The surface covered by this antibody Fv was mostly one face of a helix, a mix of greasy, polar and charged side chains, with a strand alongside it and a short tail at its end. It belonged to a Nitrospira protein that contains a transcriptional coactivator p15 (PC4) C-terminal domain. All structures and binding effects here were computed, not measured, and may be mistaken.

Target sequence: MAPQDKKPKPVTTLRCSGIKASIWKNEGMNGPFYNVTVTRSYKGQDGVWKNSESFGLADLEALLVVAQQAKLWVTERSER

Starting Fv: VH: QVQLQESGPGLVKPSQTLSLTCSFSGFSLTKNGVRYGWIRQPSGKGLEWLAYIKANDKKFYNPSLKSRLTISKDTSKNQVSLKITSVTAADTAVYFCARTEDGASDYWGQGTLVTVSS VL: DIQMTQSTSSLSASVGDRVTITCRASQRFNNVVAWYQQKPGKAVKLLIYYVNELYSGVPSRFSGSGSGTDYTLTISSLQQEDFATYFCQQGDLKTYTFGQGTKLEIK

This is the structural model for those sequences.
């Protein structure tokens, strides 16, 4: 196979409003396993998009949405 | 390139067992994170999910029909099969096989009509 | 189990219209909703998954939205080829349930 990309990147990203769930694949001895990071994206004063790990009340419904979708995604790919 | 093709009896008598087979081409039944199975549609009516099976042989059945359904797969033949026991006229429908990923069926067969008639 | 209800069975519209088709879940669930298009004699096509994710090859005039119990499919500018029956579907970890369908007809 071709040489692998050495930069880490998520295998998929799920979004609702400004909330993003990034899914990362890791290789384990018993097959792949996944970790999920969840961030809130916002635009800074300089016009550059940034990420935060804090969520206000208005963000919590979207957080639940992406978390539930990520759970499905990971559960389906966590084969025994 | 990916294709799903249903094969079924066309006509089945009441109380008998309906057997369906779906042949997959363009990929194998070993992909992680994917389910394979069956959806049906009675004439002029909506879609009804029947059963899915995963590469690891885990099975999921529509609860209202579970006692009558058996899904299985043969990875070497690239086939998924469904049996429905004790059929009645209510089981007359077009039967689709489908592949699902991320909770959605992204590939469907063309469907095969099965009629339950005396 | 979660039931999906499409209260409108038939909807008439003209080319160029903005069309919204609705689907209501019987209770809150994991927010995994898909939308499908079915035409007579044609394979069923996936349009939208995960409530609002556009499936590959689907025109951008299609979009999905919703949360909780209320979900919608929107066609921003209806085209001649969009006249079909549309189904919503929930997909949790164990079961899958379709709405009854909404037939979109040319006016």
């Amino acid at each position: 196979m071709a040489p692998q990309d050495k930069k880490p990147k998520p295998v998929t990203t799920l979004r609702c409003s400004g909330i993003k769930a990034s899914i990362w694949k890791n290789e384990g001895m018993n097959g792949p396993f996944y970790n999920v990071t969840v961030t809130r994206s916002y635009k800074g004063q300089d016009g550059v998009w940034k990420n935060s790990e804090s969520f206000g009340l208005a963000d919590l419904e979207a957080l639940l949405v992406v978390a539930q979708q990520a759970k499905l995604w990971v559960t389906e790919r966590s084969e025994r | 390139q990916v294709q799903l093709q249903e094969s079924g009896p066309g006509l089945v008598k009441p109380s008998q067992t309906l057997s369906l087979t779906c042949s997959f081409s363009g990929f194998s039944l070993t992909k992680n994170g994917v389910r394979y199975g069956w959806i049906r549609q009675p004439s002029g009516k909506g879609l009804e999910w029947l059963a899915y099976i995963k590469a690891n042989d885990k099975k999921f059945y529509n609860p209202s029909l579970k006692s009558r359904l058996t899904i299985s797969k043969d990875t070497s033949k690239n086939q998924v099969s469904l049996k429905i026991t004790s059929v009645t006229a209510a089981d007359t429908a077009v039967y689709f096989c489908a592949r699902t990923e991320d909770g959605a069926s992204d590939y469907w067969g063309q469907g095969t009509l099965v009629t339950v008639s005396s | 189990d979660i039931q999906m209800t499409q209260s409108t069975s038939s909807l008439s519209a003209s080319v160029g219209d903005r069309v919204t088709i609705t689907c209501r879940a019987s209770q809150r669930f994991n927010n995994v909703v898909a939308w499908y298009q079915q035409k007579p004699g044609k394979a069923v096509k996936l349009l939208i998954y995960y409530v609002n994710e556009l499936y590959s090859g689907v025109p951008s005039r299609f979009s999905g939205s919703g949360s909780g119990t209320d979900y919608t499919l929107t066609i921003s500018s209806l085209q001649q080829e969009d006249f079909a029956t549309y189904f919503c579907q929930q997909g949790d970890l164990k079961t899958y349930t379709f709405g009854q369908g909404t037939k979109l007809e040319i006016k």

Binder residues carry the label VH or VL, and unlabelled residues belong to the target. Numbering is sequential along each chain and follows no antibody scheme. Each variant was compared with the working design, the best one up to that point, beginning with the starting Fv.

## VH D102E

VH D102, in CDR-H3, formed a salt bridge with R77 at the end of the target helix. Lengthening it to glutamate was predicted to be damaging, and the variant could not be placed reliably on the target. Since the charge was the same, geometry was the likely problem: one extra methylene can carry a carboxylate out of position.

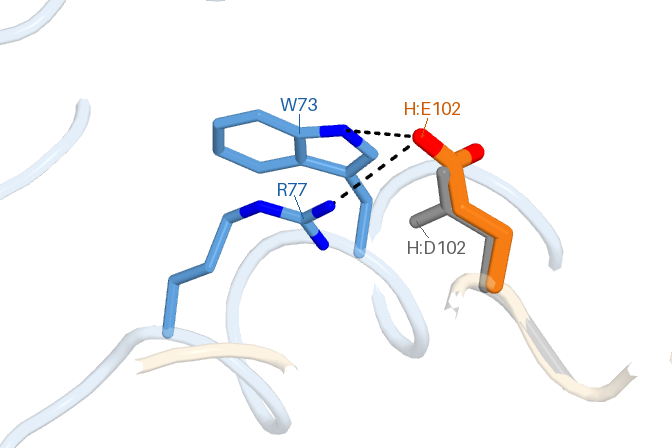
VH D102E beside target W73 and R77, with the old side chain in gray, the new one in orange and target residues in blue. Only one of the repeated predictions is pictured each time, with dashes for its possible hydrogen bonds; the description keeps to bonds found in a majority of the models.

## VH G103V

The next CDR-H3 residue, VH G103, only grazed L72 on the helix. With valine there, predicted binding was unchanged, and glycine stayed. Valine hardly reached L72 either, so it probably buried little new surface. Elsewhere, VL L93 gained contact with E76, while VL Y50 lost a backbone hydrogen bond with Q69.

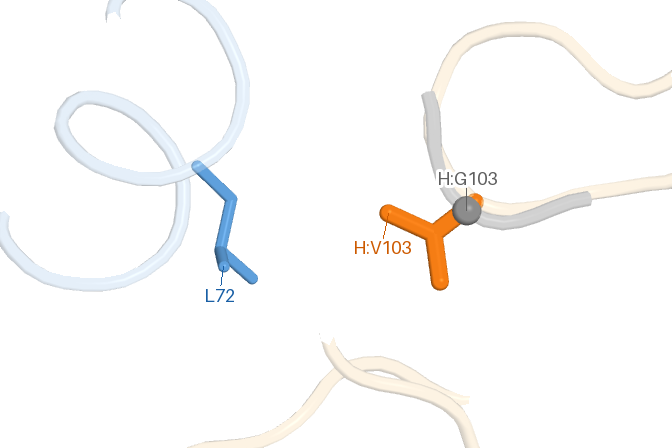
VH G103V with target L72.

## VL N31S

In CDR-L1, VL N31 rested against V65, hydrogen-bonded to Q68 and made a backbone hydrogen bond with Q69. Serine was predicted to be tolerated, though it was not adopted. It retained only a faint contact with Q68, which suggests that the asparagine's interactions added little overall. Hydrogen bonds can be worth less than they look when water can replace them.

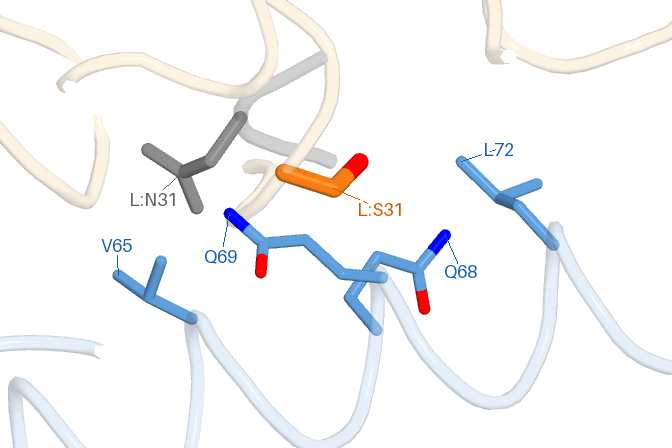
VL N31S with target V65, Q68, Q69 and L72.

## VH N32K

VH N32, in CDR-H1, lay against R77 and hydrogen-bonded to its backbone. Mutation to lysine reduced predicted binding and left the binding arrangement uncertain. A plausible reason is that it put a long, positively charged side chain beside a positively charged arginine.

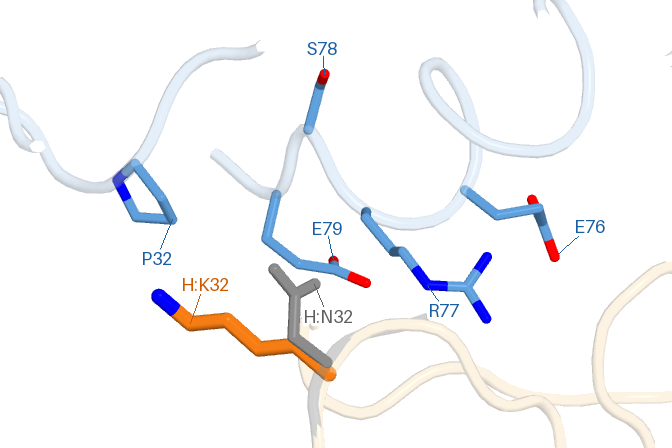
VH N32K laid onto the earlier design's pose, with target P32, E76, R77, S78 and E79.

## VL V32D

VL V32, in CDR-L1, made a hydrophobic contact with L72. Aspartate in its place was expected to reduce affinity, and no dependable model of the complex emerged. A carboxylate pressed against leucine would give up water without gaining a polar partner, which may explain the cost.

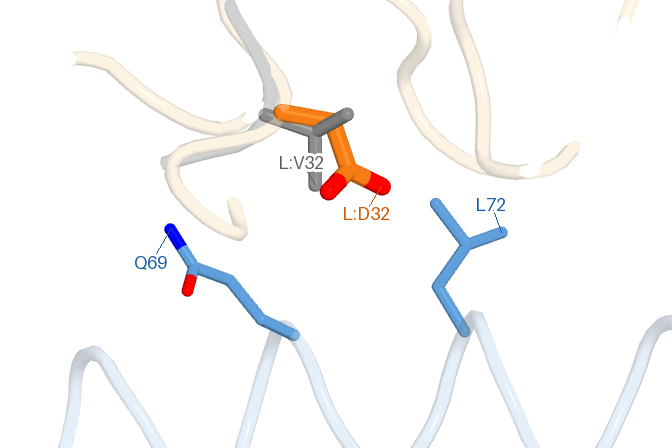
VL V32D laid onto the earlier design's pose, near target Q69 and L72.

## VL R28K

VL R28 reached from CDR-L1 to form a salt bridge with E61. Swapping it for lysine left predicted binding about the same, so arginine remained. The lysine made no consistent target contact, while VH K54 gained packing against E76. The bridge to E61 seemed dispensable, as exposed salt bridges often are.

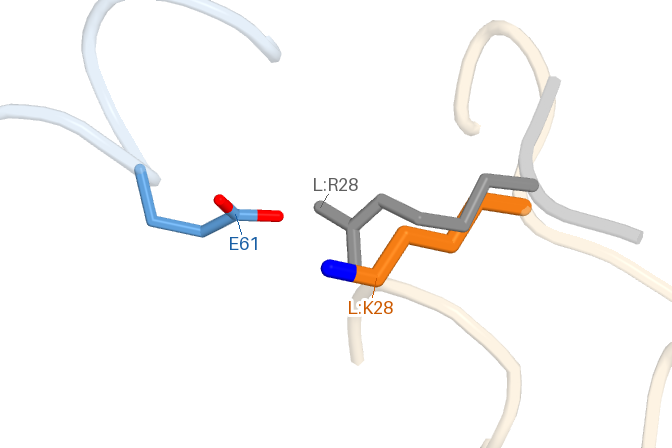
VL R28K with target E61.

## VH G33Y

VH G33, in CDR-H1, made only glancing contact with E76 and R77. Introducing tyrosine was predicted to be advantageous, and this variant became the working design.

The tyrosine settled against both target residues. VH N32 gave up its contacts with R77 for a hydrogen bond to the backbone of R80, and VH K54 lost its hydrogen bond to the backbone of E76. The new packing probably outweighed those losses. Glutamate and arginine have hydrocarbon stems beneath their charged tips, and an aromatic ring can cover these while leaving the tips free for salt bridges.

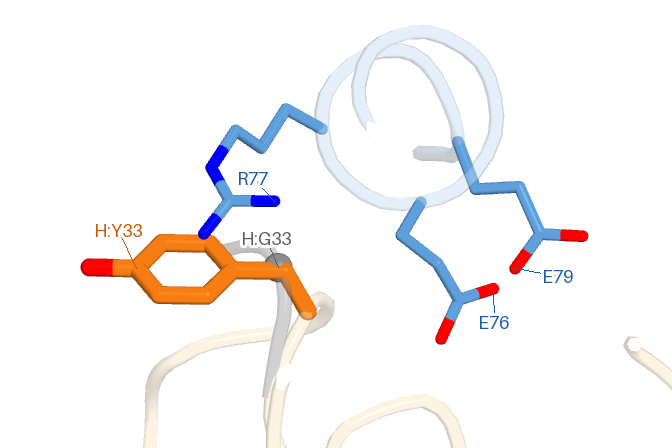
VH G33Y with target E76, R77 and E79.

## VL Y50I

In the working design, VL Y50 of CDR-L2 touched L14 on the strand and Q69 and L72 on the helix, and made a backbone hydrogen bond with Q69. Isoleucine sharply reduced predicted binding, leaving no well-defined complex. Hydrophobic character alone was apparently insufficient, perhaps because a short, branched side chain could not span strand and helix as the ring did.

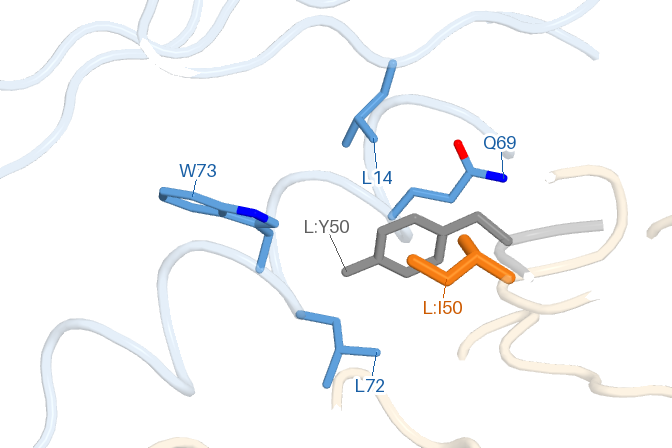
VL Y50I with target L14, Q69, L72 and W73.

## VL Y50T

Threonine was next to replace VL Y50, the ring lying across L14, Q69 and L72. This mutation was predicted to be severely damaging, and the Fv's placement was again unreliable. Threonine has a hydroxyl but holds it close to the backbone. Both substitutions pointed to a need for tyrosine's reach and broad, flat surface.

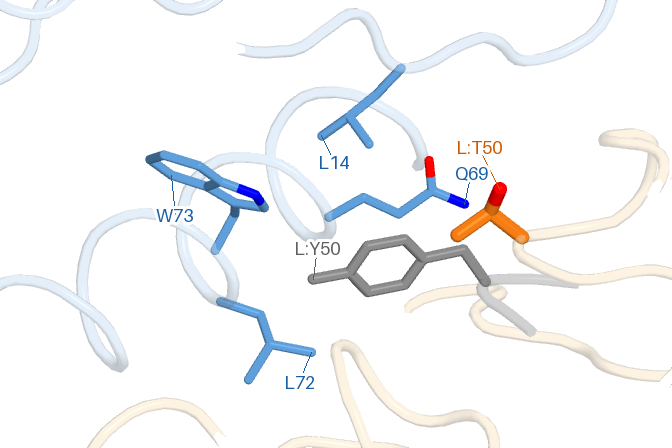
VL Y50T with target L14, Q69, L72 and W73.

## VH E101W

VH E101 supplied another CDR-H3 salt bridge to R77. Changing it to tryptophan was expected to reduce affinity greatly. The resulting model was too uncertain to assign contacts. Losing the negative charge and accommodating a bulky ring could both have contributed, and this variant could not separate the two.

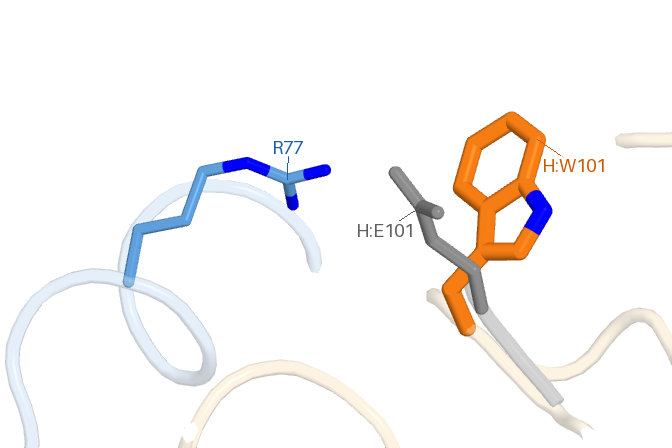
VH E101W laid onto the earlier design's pose, beside target R77.

## VH G103F

VH G103, still just brushing L72, was mutated to phenylalanine. Predicted binding improved, and the mutation joined VH G33Y in the working design.

The ring lay against L72 and E76. Around it, VH D102 gained a hydrogen bond to W73 and VL N30 came into contact with L72. In exchange, VL V32 lost contact with L72, VL Y50 lost its backbone hydrogen bond with Q69, and VL S67 lost a hydrogen bond to E61. Phenylalanine probably filled a gap that glycine left open and valine was too short to close.

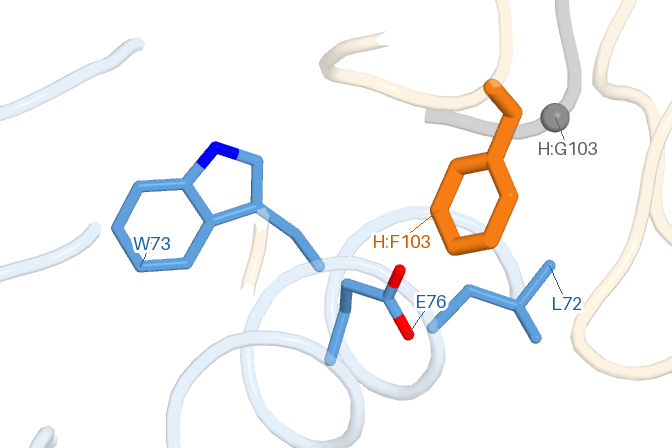
VH G103F with target L72, W73 and E76.

## VL E53K

VL E53, in CDR-L2, sat at the fringe of the target strand, scarcely touching T13 and L14. Reversing its charge with lysine was expected to enhance affinity, and the mutation was carried forward.

The lysine hydrogen-bonded to the backbone of T13. VL V32 also regained L72, and VL Y50 formed hydrogen bonds to the backbones of Q69 and W73. Lysine can donate a hydrogen bond to a backbone carbonyl, which a charged glutamate cannot. That link may have anchored the loop and helped seat its neighbours.

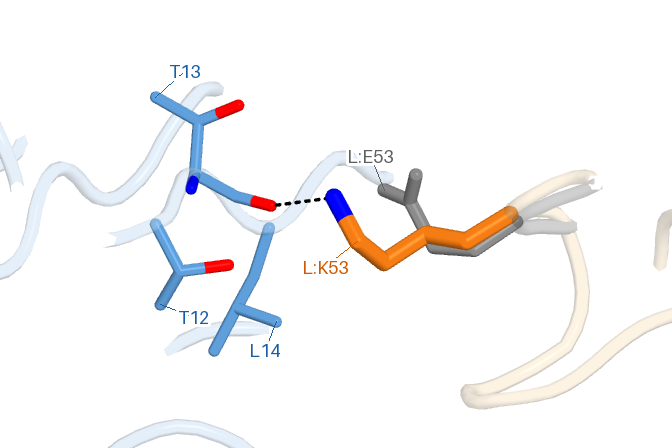
VL E53K with target T12, T13 and L14.

## VH Y36L

VH Y36 belonged to CDR-H1 but had no persistent contact with the target. Leucine was predicted to be tolerated, and the working design kept its tyrosine. The new side chain did not engage the target either, consistent with a position outside the interface.

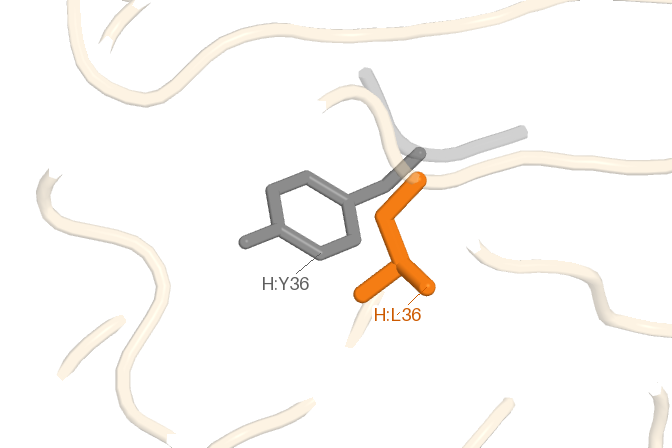
VH Y36L, with no target residue close enough to be drawn.

## VH F60Y

VH F60, in CDR-H2, also lacked a stable target contact. Adding a hydroxyl to make tyrosine left predicted binding essentially unchanged, and the mutation was set aside. The tyrosine just reached E79, and VL V32 gained contact with Q69. Such a light touch on the target's tail probably offered little.

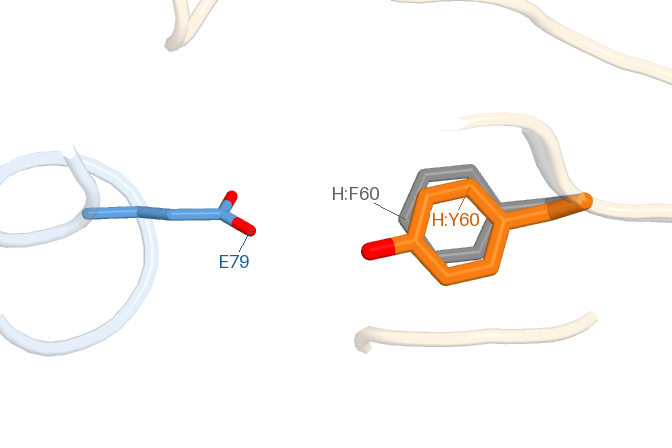
VH F60Y with target E79.

## VL N30T

VL N30, in CDR-L1, now leaned against L72. Threonine was expected to make little difference to affinity, so asparagine stayed. The contact with L72 survived, suggesting that either small polar residue could provide the modest surface involved.

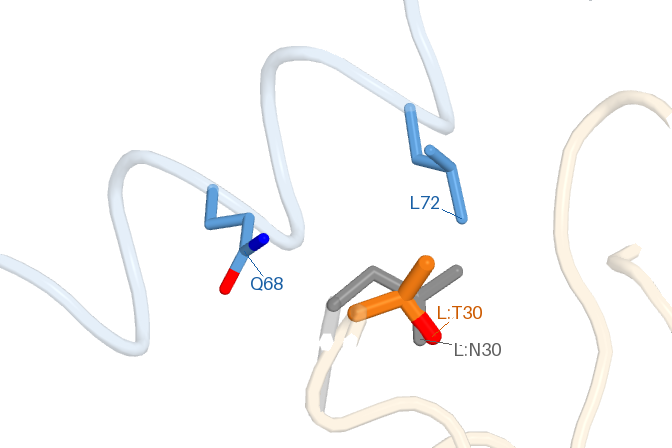
VL N30T with target Q68 and L72.

## VL L93I

From CDR-L3, VL L93 covered L72, T75 and E76. Its isomer isoleucine was predicted to be tolerated but was not taken forward. It held on to L72 and T75 and lost E76, while VH N32 picked up a hydrogen bond to the backbone of R80. A similar hydrophobic volume seemed sufficient despite the different branching.

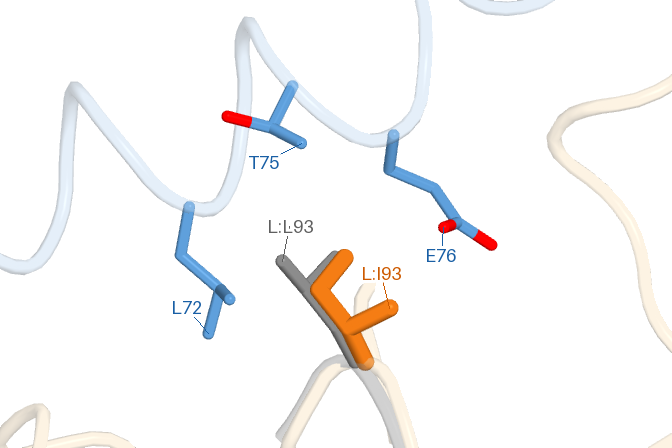
VL L93I with target L72, T75 and E76.

## VL V32Q

Glutamine replaced VL V32, which was resting against L72. Predicted binding was greatly reduced, with no trustworthy arrangement of the complex. Because neutral glutamine and charged aspartate were both disfavoured, charge could not be the whole explanation. The position probably suited a compact, nonpolar side chain.

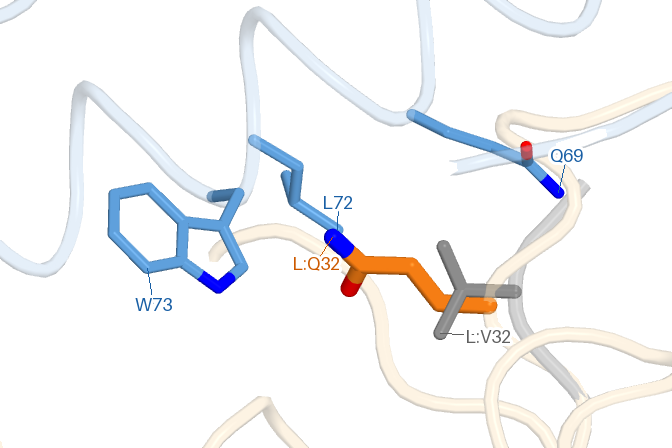
VL V32Q laid onto the earlier design's pose, near target Q69, L72 and W73.

## VH F103V

VH F103, whose ring contacted L72 and E76, was cut back to valine. The mutation was predicted to be damaging, and phenylalanine was retained. Valine still met L72 but no longer reached E76. VL V32 also lost L72, and VL Y50 lost its hydrogen bonds to the backbones of Q69 and W73. Valine had earlier done no better than glycine, so both comparisons suggested that the benefit depended on the larger ring.

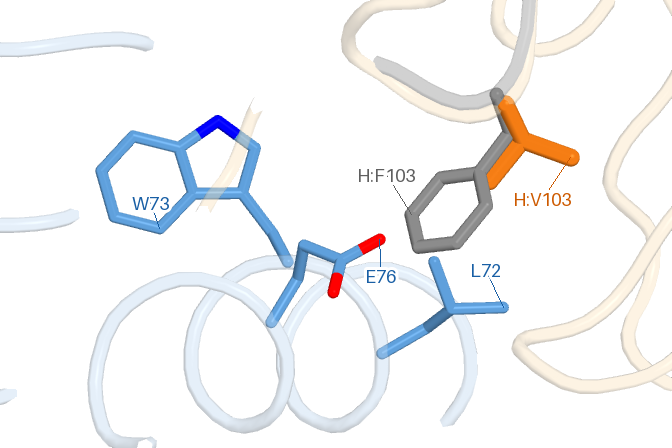
VH F103V with target L72, W73 and E76.

## What the predictions favour

The best design overall carried VH G33Y + VH G103F + VL E53K. Its predicted binding was much better than that of the starting Fv, although confidence in the modelled interface was only moderate.

Final Fv: VH: QVQLQESGPGLVKPSQTLSLTCSFSGFSLTKNYVRYGWIRQPSGKGLEWLAYIKANDKKFYNPSLKSRLTISKDTSKNQVSLKITSVTAADTAVYFCARTEDFASDYWGQGTLVTVSS VL: DIQMTQSTSSLSASVGDRVTITCRASQRFNNVVAWYQQKPGKAVKLLIYYVNKLYSGVPSRFSGSGSGTDYTLTISSLQQEDFATYFCQQGDLKTYTFGQGTKLEIK

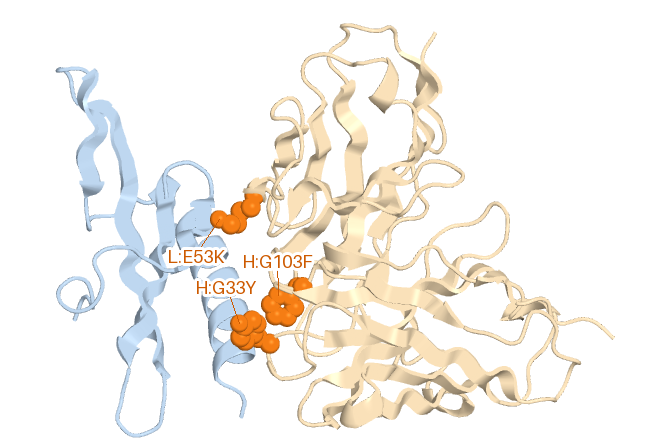
The whole final complex, with the target in pale blue, the binder in pale orange and the side chains of VH G33Y + VH G103F + VL E53K as orange spheres.

The predictions favour a binder that surrounds L72 with nonpolar surface: a large ring at VH 103, a compact hydrophobic residue at VL 32, and leucine or isoleucine at VL 93. They also favour tyrosine at VL 50, spanning L14 and the helix, and at VH 33, lying over E76 and R77.

Around that packing, the preferred chemistry is complementary polarity. VH E101 and VH D102 meet R77 with negative charge, and lysine at VL 53 offers a hydrogen bond to the strand backbone at T13. VH R35, VH K54 and VH K58 paired with the acidic patch of E76 and E79 in the final model, though no mutation tested them. There appears to be some latitude at VL 28, VL 30, VL 31, VH 36 and VH 60.

The changes to avoid, according to the predictions, are polar or charged residues at VL 32, short branched replacements for the rings at VL 50 and VH 103, and disturbances around R77, whether from lysine at VH 32, tryptophan at VH 101 or a longer acid at VH 102.